# Editing an antibody Fv against a bacterial HMA domain-containing protein

Target, a bacterial HMA domain-containing protein: MKKAVFKILDMHCTACAMNIDFELEDIEGVKQVKTNYAKAQTEVEYNPNLINEEKIIDAIKKAGYTSTPLKSN

Starting Fv: VH: QVQLVQSGAEVKKPGASVKVSCKASGYTLTDFFLHWVRQAPGQGLEWMGRINTYNGDTKYAPRLQDRVTMTRDTSTSTVYMELSSLRSEDTAVYYCARPHTTEAKYYWGQGTTVTVSS VL: DVVMTQSPLSLPVTLGQPASISCKSSQSLLYGNGNSGLHWFQQRPGQSPRRLIYKASNRDSGVPDRFSGSGSGTDFTLKISRVEAEDVGVYYCMQRGTYPLTFGQGTRLEIK

Structure prediction before any mutation:
């Protein structure tokens, strides 16, 4: 399993955090997701054989937000 | 082929507990969350809660949270829903379901009828 | 809890005619991109539910194009352009904008 943190570049409301979490929770291979509104960051634990950082960024974009990686384990 | 196969029908008395199983096949259980939804006879759908099958974390509907417990056994690819202190209004068909955010199909178990009668 | 209100609750339709089902939420389901956390399910007699529409307007794989969803925020509509015999069943909207997830009461579609 890998962990990655993404900066959400256009976080503008508290509902944004829940929308991102809902979008990611249903993706195959996402094991845990937590979006912190105050930090504008999303932490994801995932199976790297099924999903990667680019697909996570695409999924966050489908929720309506632009993101970039900060760190991964 | 993805399947969710549930345990058989149950008849219970008020005050008892019921534990319904949902066995996943055709995919790895820990790669998706699972939800439970019930339907009383002639009534609509009610979301009961969901379980993170990887780590066991749960979220329950507030109306049921004192009586419902969801667990999983990753070695048998099975999720369980237990409802305690049963009442006649708990008579329903209980479904497990695997949601998704993409165009992949939303899968449902076949349903488990639980009848609570004195 | 977010209350989902469907109308009508009973919908008799002549074969080949259009059908329209309304769903209203007690609070906005709007996402940051203008999408809404509103989904439509069909339950045929004796069967488990099946998702038809996700995020208000996106058809699920294998769903015929006579089904369409529209709406945003609090007001949503499911339309069937030409009802067929296999469309008989109960239709539910469901919100996924906040916990707990909640369904509308259901709309029973029947051929008259």
């Amino acid at each position: 399993m890998k962990k990655a943190v993404f900066k959400i570049l256009d976080m503008h409301c508290t509902a944004c955090a829940m929308n991102i979490d809902f979008e990611l929770e249903d993706i195959e291979g996402v094991k845990q997701v937590k979006t912190n509104y105050a930090k504008a960051q999303t932490e994801v634990e995932y199976n790297p054989n099924l999903i990667n950082e680019e697909k996570i960024i695409d999924a966050i974009k489908k929720a309506g937000y632009t993101s970039t990686p900060l760190k991964s384990n | 082929q993805v399947q969710l196969v549930q345990s058989g029908a149950e008849v219970k008395k008020p005050g008892a507990s019921v534990k319904v199983s949902c066995k996943a096949s055709g995919y790895t259980l820990t790669d998706f969350f699972l939800h439970w939804v019930r339907q009383a006879p002639g009534q609509g759908l009610e979301w009961m809660g969901r379980i993170n099958t990887y780590n066991g974390d749960t979220k329950y509907a507030p109306r049921l949270q004192d009586r419902v417990t969801m667990t999983r056994d990753t070695s048998t690819s099975t999720v369980y829903m237990e409802l305690s202190s049963l009442r006649s209004e708990d008579t329903a068909v209980y479904y497990c379901a695997r949601p998704h955010t993409t165009e992949a199909k939303y899968y449902w178990g076949q349903g488990t009828t639980v009848t609570v009668s004195s | 809890d977010v209350v989902m209100t469907q109308s009508p609750l009973s919908l008799p339709v002549t074969l080949g005619q259009p059908a329209s089902i309304s769903c209203k939420s007690s609070q906005s389901l709007l996402y940051g991109n203008g999408n809404s956390g509103l989904h439509w399910f069909q339950q045929r007699p004796g069967q488990s539910p099946r998702r038809l529409i996700y995020k208000a307007s996106n058809r699920d794989s294998g769903v015929p194009d006579r089904f369409s969803g529209s709406g945003s925020g609090t007001d949503f509509t499911l339309k069937i352009s030409r009802v067929e015999a296999e469309d008989v069943g109960v239709y539910y909207c469901m919100q996924r904008g906040t916990y707990p997830l909640t369904f509308g009461q259901g709309t029973r579609l029947e051929i008259k």

All structures and binding outcomes here are computed predictions, and none is measured in an assay.

## Step 1: H:Y54L+L:T98S

With H:Y54L+L:T98S, predicted binding shows a large regression from the parent, meaning the best design so far. (H: and L: mark the binder's heavy and light chains, target residues are unprefixed, and each chain is numbered sequentially.) In the parent, H:Tyr54 of CDR-H2 rests against Met1, Lys31 and Glu45 and hydrogen-bonds to Glu45, whereas L:Thr98 of CDR-L3 only grazes Met18 and Phe22. Losing the ring and hydroxyl is a plausible cost, but the variant cannot be placed reliably.

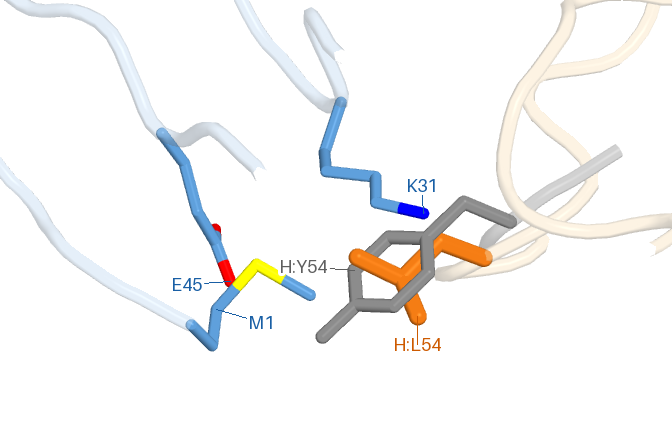
H:Y54L near Met1, Lys31 and Glu45, with the old side chain gray, the new one orange and target residues blue. These views use one predicted model apiece and draw its polar contacts as dashes; the discussion ignores those that don't recur across predictions.

## Step 2: H:N52S+H:D57S+L:R96W+L:G97K

The binder bearing H:N52S+H:D57S+L:R96W+L:G97K is predicted to underperform the parent severely. H:Asn52 originally bonds to the Lys31 backbone, and L:Arg96 lies against Phe22 while forming salt bridges with Glu25 and Asp26. The other edited positions are peripheral. No dependable pose emerges, although tryptophan cannot supply that charge pairing.

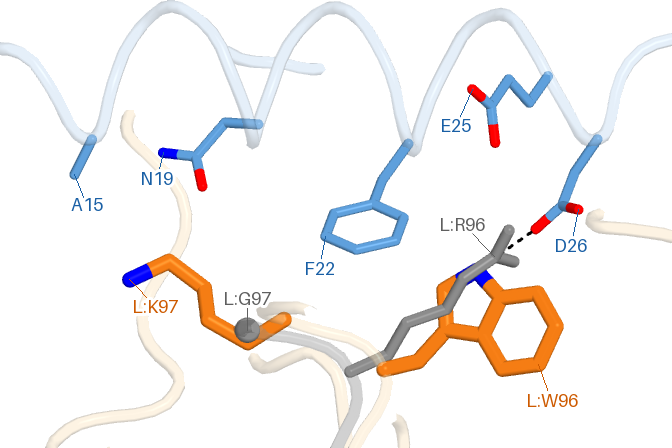
L:R96W+L:G97K near Asn19, Phe22, Glu25 and Asp26.

## Step 3: H:F32N+H:N52Y

Where H:F32N+H:N52Y is made, predicted affinity falls. The edits remove a CDR-H1 ring that leans on Glu28 and put a bulky ring in place of the amide bonded to the Lys31 backbone. Either could be costly, and the new contacts are uncertain.

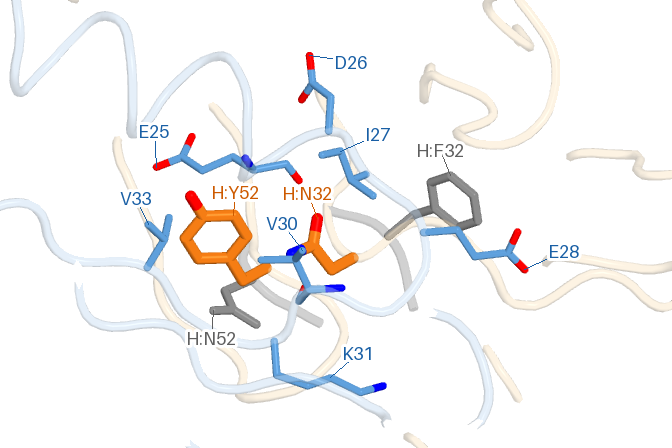
H:F32N+H:N52Y laid onto the parent's pose, near Glu25, Glu28 and Lys31.

## Step 4: L:L30S+L:R96K

After L:L30S+L:R96K, predicted binding improves, and this variant becomes the parent. L:Ser30 gives up a faint contact with Asn19. L:Lys96 retains the Phe22 contact and Asp26 salt bridge but loses the bridge to Glu25. Lysine's smaller charged group may fit better here, though the contacts alone do not explain the gain.

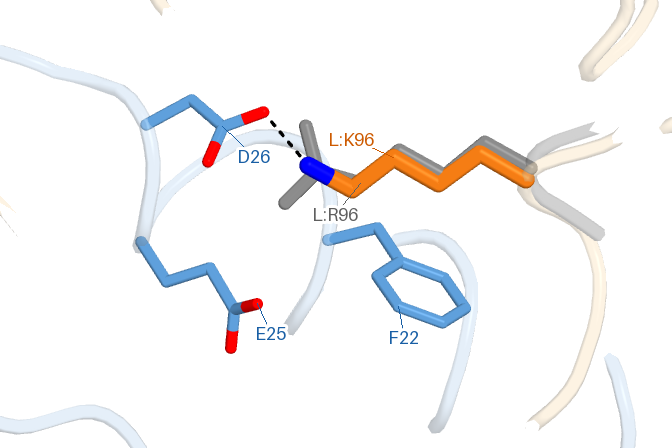
L:R96K beside Phe22, Glu25 and Asp26.

## Step 5: H:F33P+L:Y31L

Carrying H:F33P+L:Y31L, the binder is predicted to bind worse than the parent. H:Pro33 touches Asp26, whereas the phenylalanine covers Glu25, and nearby H:Asp31 loses its backbone bond to Gly29. L:Leu31 keeps the Asn19 contact and adds a backbone bond to Tyr65. Proline may distort CDR-H1, but its effect is not isolated.

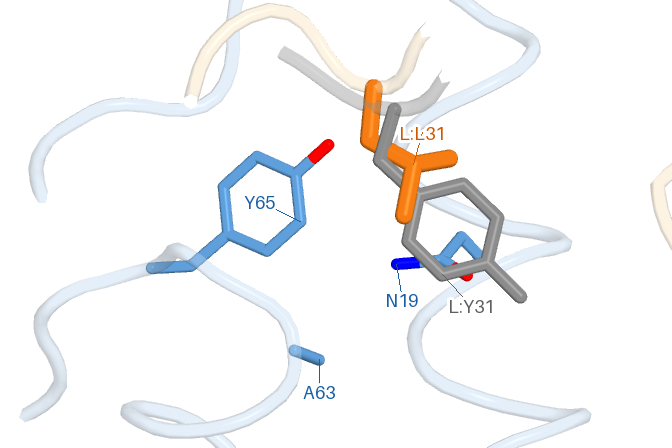
L:Y31L beside Asn19, Ala63 and Tyr65.

## Step 6: H:T30D+H:F33Y+H:H100N+L:Y31D

H:T30D+H:F33Y+H:H100N+L:Y31D gives a predicted improvement on the parent and is carried forward. H:Asp30 turns a hydrogen bond with Lys31 into a salt bridge. H:Tyr33 stays on Glu25, L:Asp31 stays on Asn19, and H:Asn100 remains marginal. Elsewhere, H:Thr102 bonds to the Glu28 backbone and L:Lys96 pairs with Glu25. Better charge pairing may outweigh the new approach of H:Glu103 to the like-charged Glu28, but no single edit can be credited.

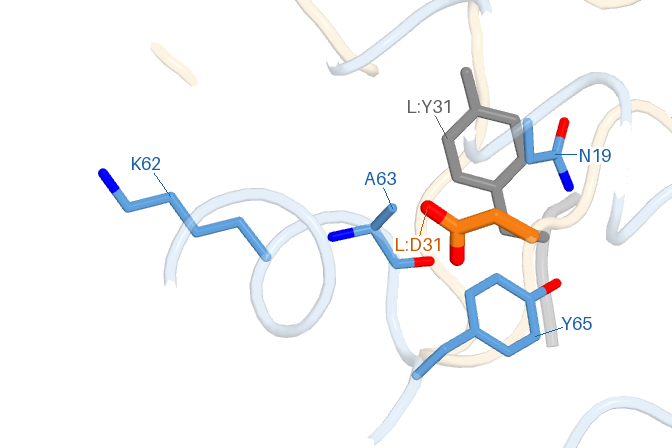
L:Y31D with Asn19, Lys62, Ala63 and Tyr65.

## Step 7: H:Y33K+H:N100H+L:D31M+L:K96I

The binder bearing H:Y33K+H:N100H+L:D31M+L:K96I falls far short of the parent in predicted binding. H:Lys33, H:His100 and L:Met31 all gain hydrogen bonds, but L:Ile96 forfeits the salt bridges to Glu25 and Asp26 and hardly reaches Phe22. H:Thr102 also loses its bond to Glu28. The added bonds seem unable to replace a positive charge at this acidic patch.

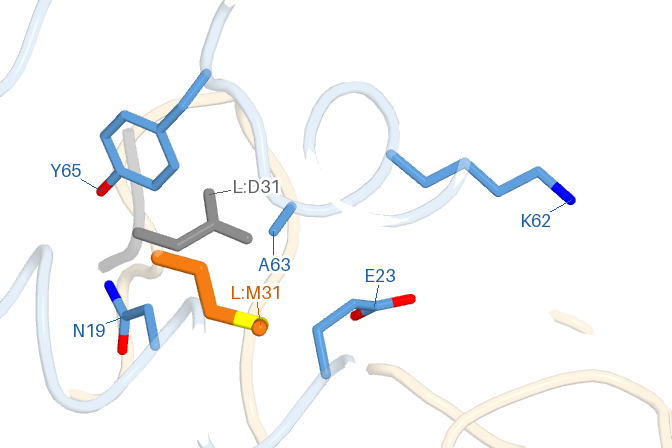
L:D31M near Asn19, Glu23 and Tyr65.

## Step 8: H:P99A+L:S30L

With H:P99A+L:S30L, modelled affinity climbs, and the variant becomes the parent. H:Ala99 in CDR-H3 sits against Asp26 as proline does, and the restored L:Leu30, like serine, only brushes Asn19. L:Asn33 gains bonds to the backbone of Lys62 and Ala63, although L:Asp31 nears the like-charged Glu23. The benefit may come indirectly, from how the loops settle.

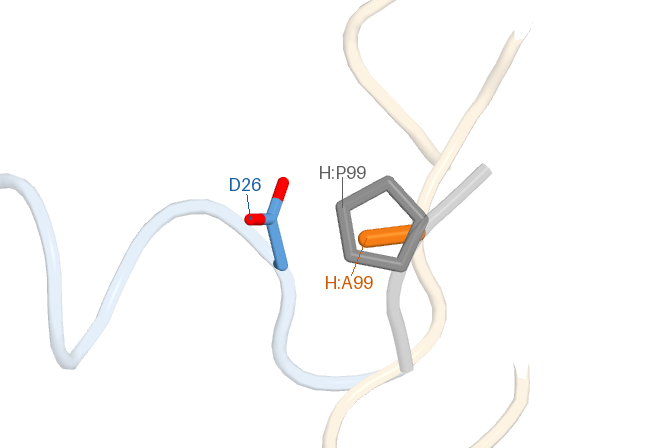
H:P99A beside Asp26.

## Step 9: L:K96R+L:Y99R

After L:K96R+L:Y99R, predicted binding is greatly reduced. L:Arg96 keeps the Asp26 bridge and bonds to the Phe22 backbone but loses Glu25. L:Arg99 replaces an aromatic contact on Phe22 with a charged side chain against Met18 and Phe22, probably a poor match for that nonpolar helix surface. The pose shifts, breaking the bonds from H:Asn55 to Gln32 and from H:Thr102 to Glu28.

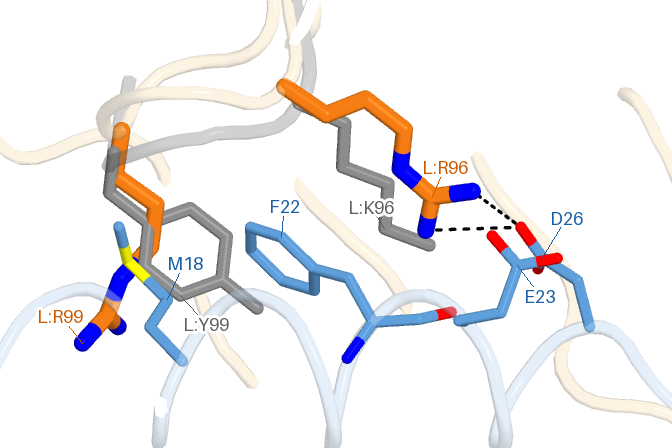
L:K96R+L:Y99R near Met18, Phe22 and Asp26, with the parent laid onto the new pose.

## Step 10: H:Y33H+H:N55Y

Carrying H:Y33H+H:N55Y, the binder is expected to bind worse than the parent. H:His33 still covers Glu25. H:Tyr55 trades the hydrogen bond to Gln32 for packing and bonds to Glu45, while H:Tyr54 loses its hold on Glu45. The neighbouring tyrosines may compete for this strand residue.

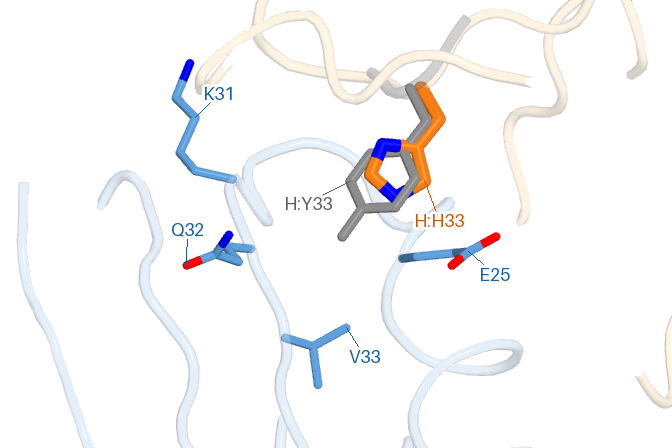
H:Y33H near Glu25, Lys31, Gln32 and Val33.

## Step 11: H:D31V+H:T102R

H:D31V+H:T102R brings essentially no predicted change, and the parent stays. H:Val31 touches Glu28 instead of pairing with Lys31, and H:Asp30 loses its Lys31 bridge too. H:Arg102 exchanges a bond to the Glu28 backbone for a salt bridge with its side chain. These gains and losses may cancel.

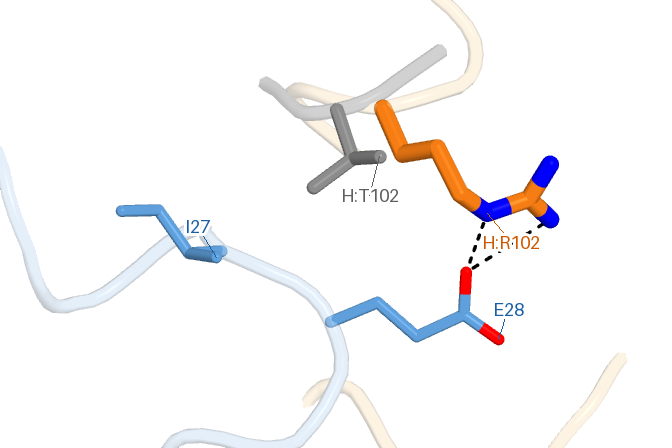
H:T102R beside Ile27 and Glu28.

## Step 12: L:N33Y+L:L101F

The binder bearing L:N33Y+L:L101F is predicted to underperform the parent by a wide margin. L:Tyr33 in CDR-L1 keeps the Ala63 and Gly64 contacts but loses the bond to the Lys62 backbone. L:Phe101 meets Phe22, as leucine does, and H:Thr102 no longer rests on Glu28. Crowding by the larger rings is possible, but these modest changes hardly explain so large a drop.

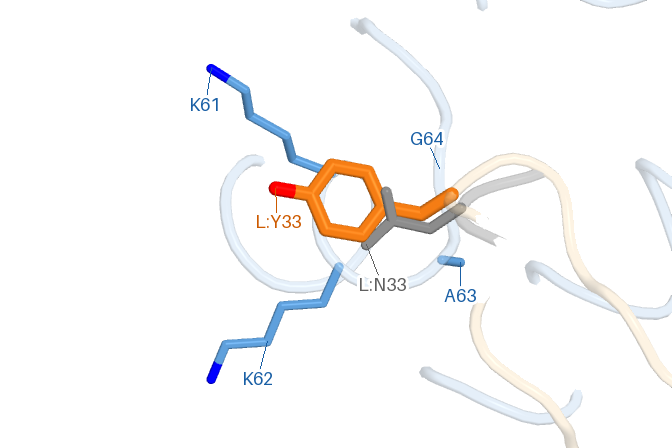
L:N33Y near Lys61, Lys62, Ala63 and Gly64.

## Step 13: H:T101Q+L:D31G

Where H:T101Q+L:D31G is made, computed affinity is roughly preserved, and the parent is retained. H:Gln101 keeps the Asp26 contacts, and its longer side chain reaches Ile27 and bonds to Glu23. L:Gly31 removes a like charge near Glu23 but gives up packing against Asn19 and Ala63, while its neighbours lose bonds to the target backbone. The trade appears even.

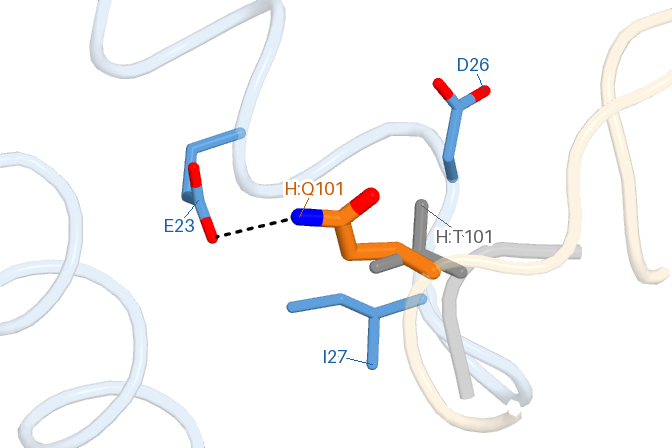
H:T101Q with Glu23, Asp26 and Ile27.

## Step 14: H:A99G+H:T101H+L:D31H+L:K96R

After H:A99G+H:T101H+L:D31H+L:K96R, modelled binding is sharply reduced. L:Arg96 keeps the salt bridges, and L:His31 adds a bond to Asn19. However, H:Gly99 and H:His101 let go of Asp26, the histidine lying on Ile27 instead, and H:Thr102 releases Glu28. A loosened CDR-H3 is a plausible cause.

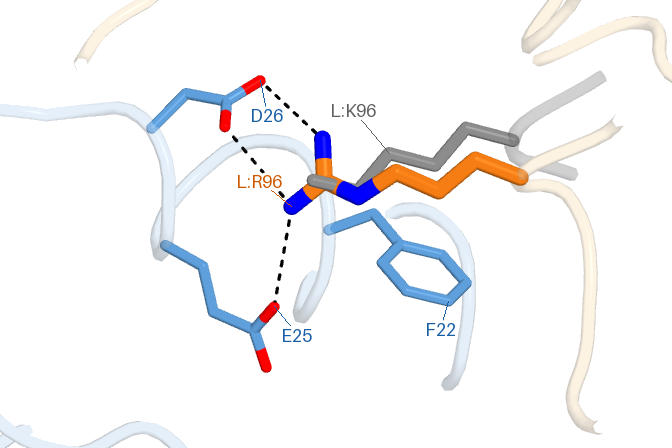
L:K96R beside Phe22, Glu25 and Asp26.

## Step 15: H:A99G+H:N100S+L:D31Y+L:K96R

Carrying H:A99G+H:N100S+L:D31Y+L:K96R, the binder is predicted to bind far worse than the parent. H:Ser100 remains marginal, L:Tyr31 stays on Asn19, and L:Arg96 retains the bridges. Again H:Gly99 loses Asp26 and H:Thr102 loses Glu28. The repetition points to the flexible glycine, the bulkier arginine or both.

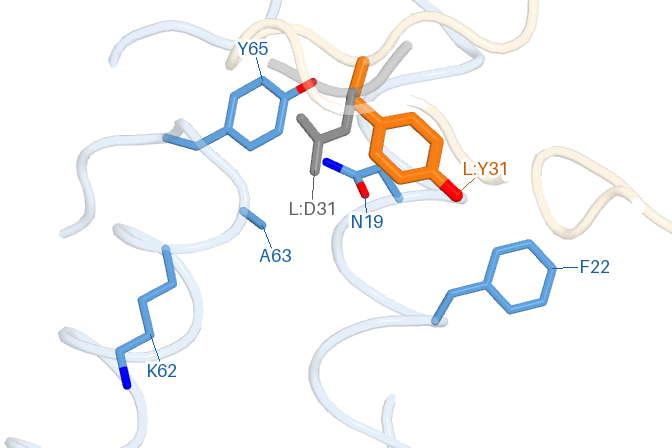
L:D31Y near Asn19, Phe22, Ala63 and Tyr65.

## Step 16: L:N33Y+L:N35G

L:N33Y+L:N35G leaves predicted binding about level with the parent, which stays. L:Tyr33 gives up Ala63 and Gly64 to lie against Lys62 with a backbone bond, and L:Gly35 loses a slight touch on Lys62. Since tyrosine is tolerated here, either L:L101F drives the loss in step 12 or the glycine makes room for the ring.

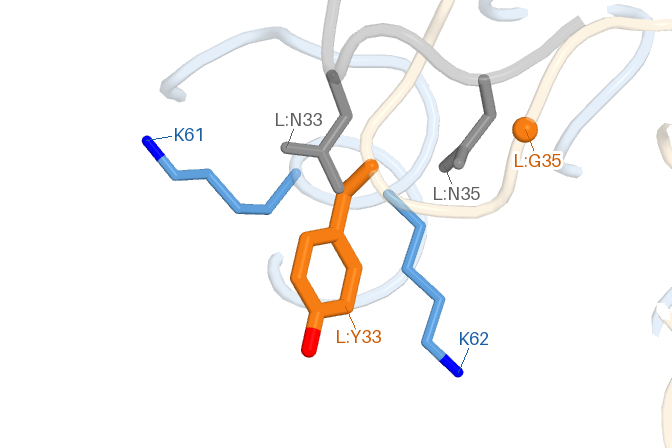
L:N33Y+L:N35G near Lys61 and Lys62, with the parent laid onto the new pose.

## The resulting design: H:T30D+H:F33Y+H:P99A+H:H100N+L:Y31D+L:R96K

The best design is that of step 8, which builds on steps 4 and 6. It is predicted to bind far better than the start, with moderate confidence in its modelled interface.

Final Fv: VH: QVQLVQSGAEVKKPGASVKVSCKASGYTLDDFYLHWVRQAPGQGLEWMGRINTYNGDTKYAPRLQDRVTMTRDTSTSTVYMELSSLRSEDTAVYYCARANTTEAKYYWGQGTTVTVSS VL: DVVMTQSPLSLPVTLGQPASISCKSSQSLLDGNGNSGLHWFQQRPGQSPRRLIYKASNRDSGVPDRFSGSGSGTDFTLKISRVEAEDVGVYYCMQKGTYPLTFGQGTRLEIK

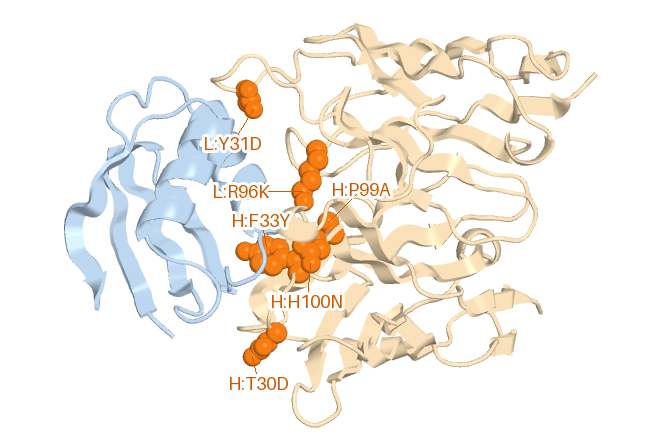
The final complex, with the target pale blue, the binder pale orange and side chains that differ from the start as orange spheres.

The predictions favor a positive charge at L:96, facing Glu25 and Asp26. Lysine fares best: arginine can form the same bridges, yet every return to it accompanies a large loss, as do isoleucine and tryptophan. Beside it, Phe22 suits the aromatic L:Tyr99 and the aliphatic L:Leu101.

On the heavy chain, the predictions favor acidic H:Asp30 and H:Asp31 at Lys31, rings at H:32, H:33 and H:54 against Glu28, Glu25 and Glu45 respectively, and compact amides at H:52 and H:55. CDR-H3 does best holding the Asp26 to Glu28 loop through a small H:Ala99 and polar residues at H:101 and H:102, while CDR-L1 bonds to the backbone around Lys62 and Ala63.

Because edits always come in groups, each preference is an inference. The predictions argue against an uncharged L:96, a charged L:99, glycine at H:99, proline at H:33, losing the H:54 ring, and added bulk at H:52, H:55 or possibly L:101.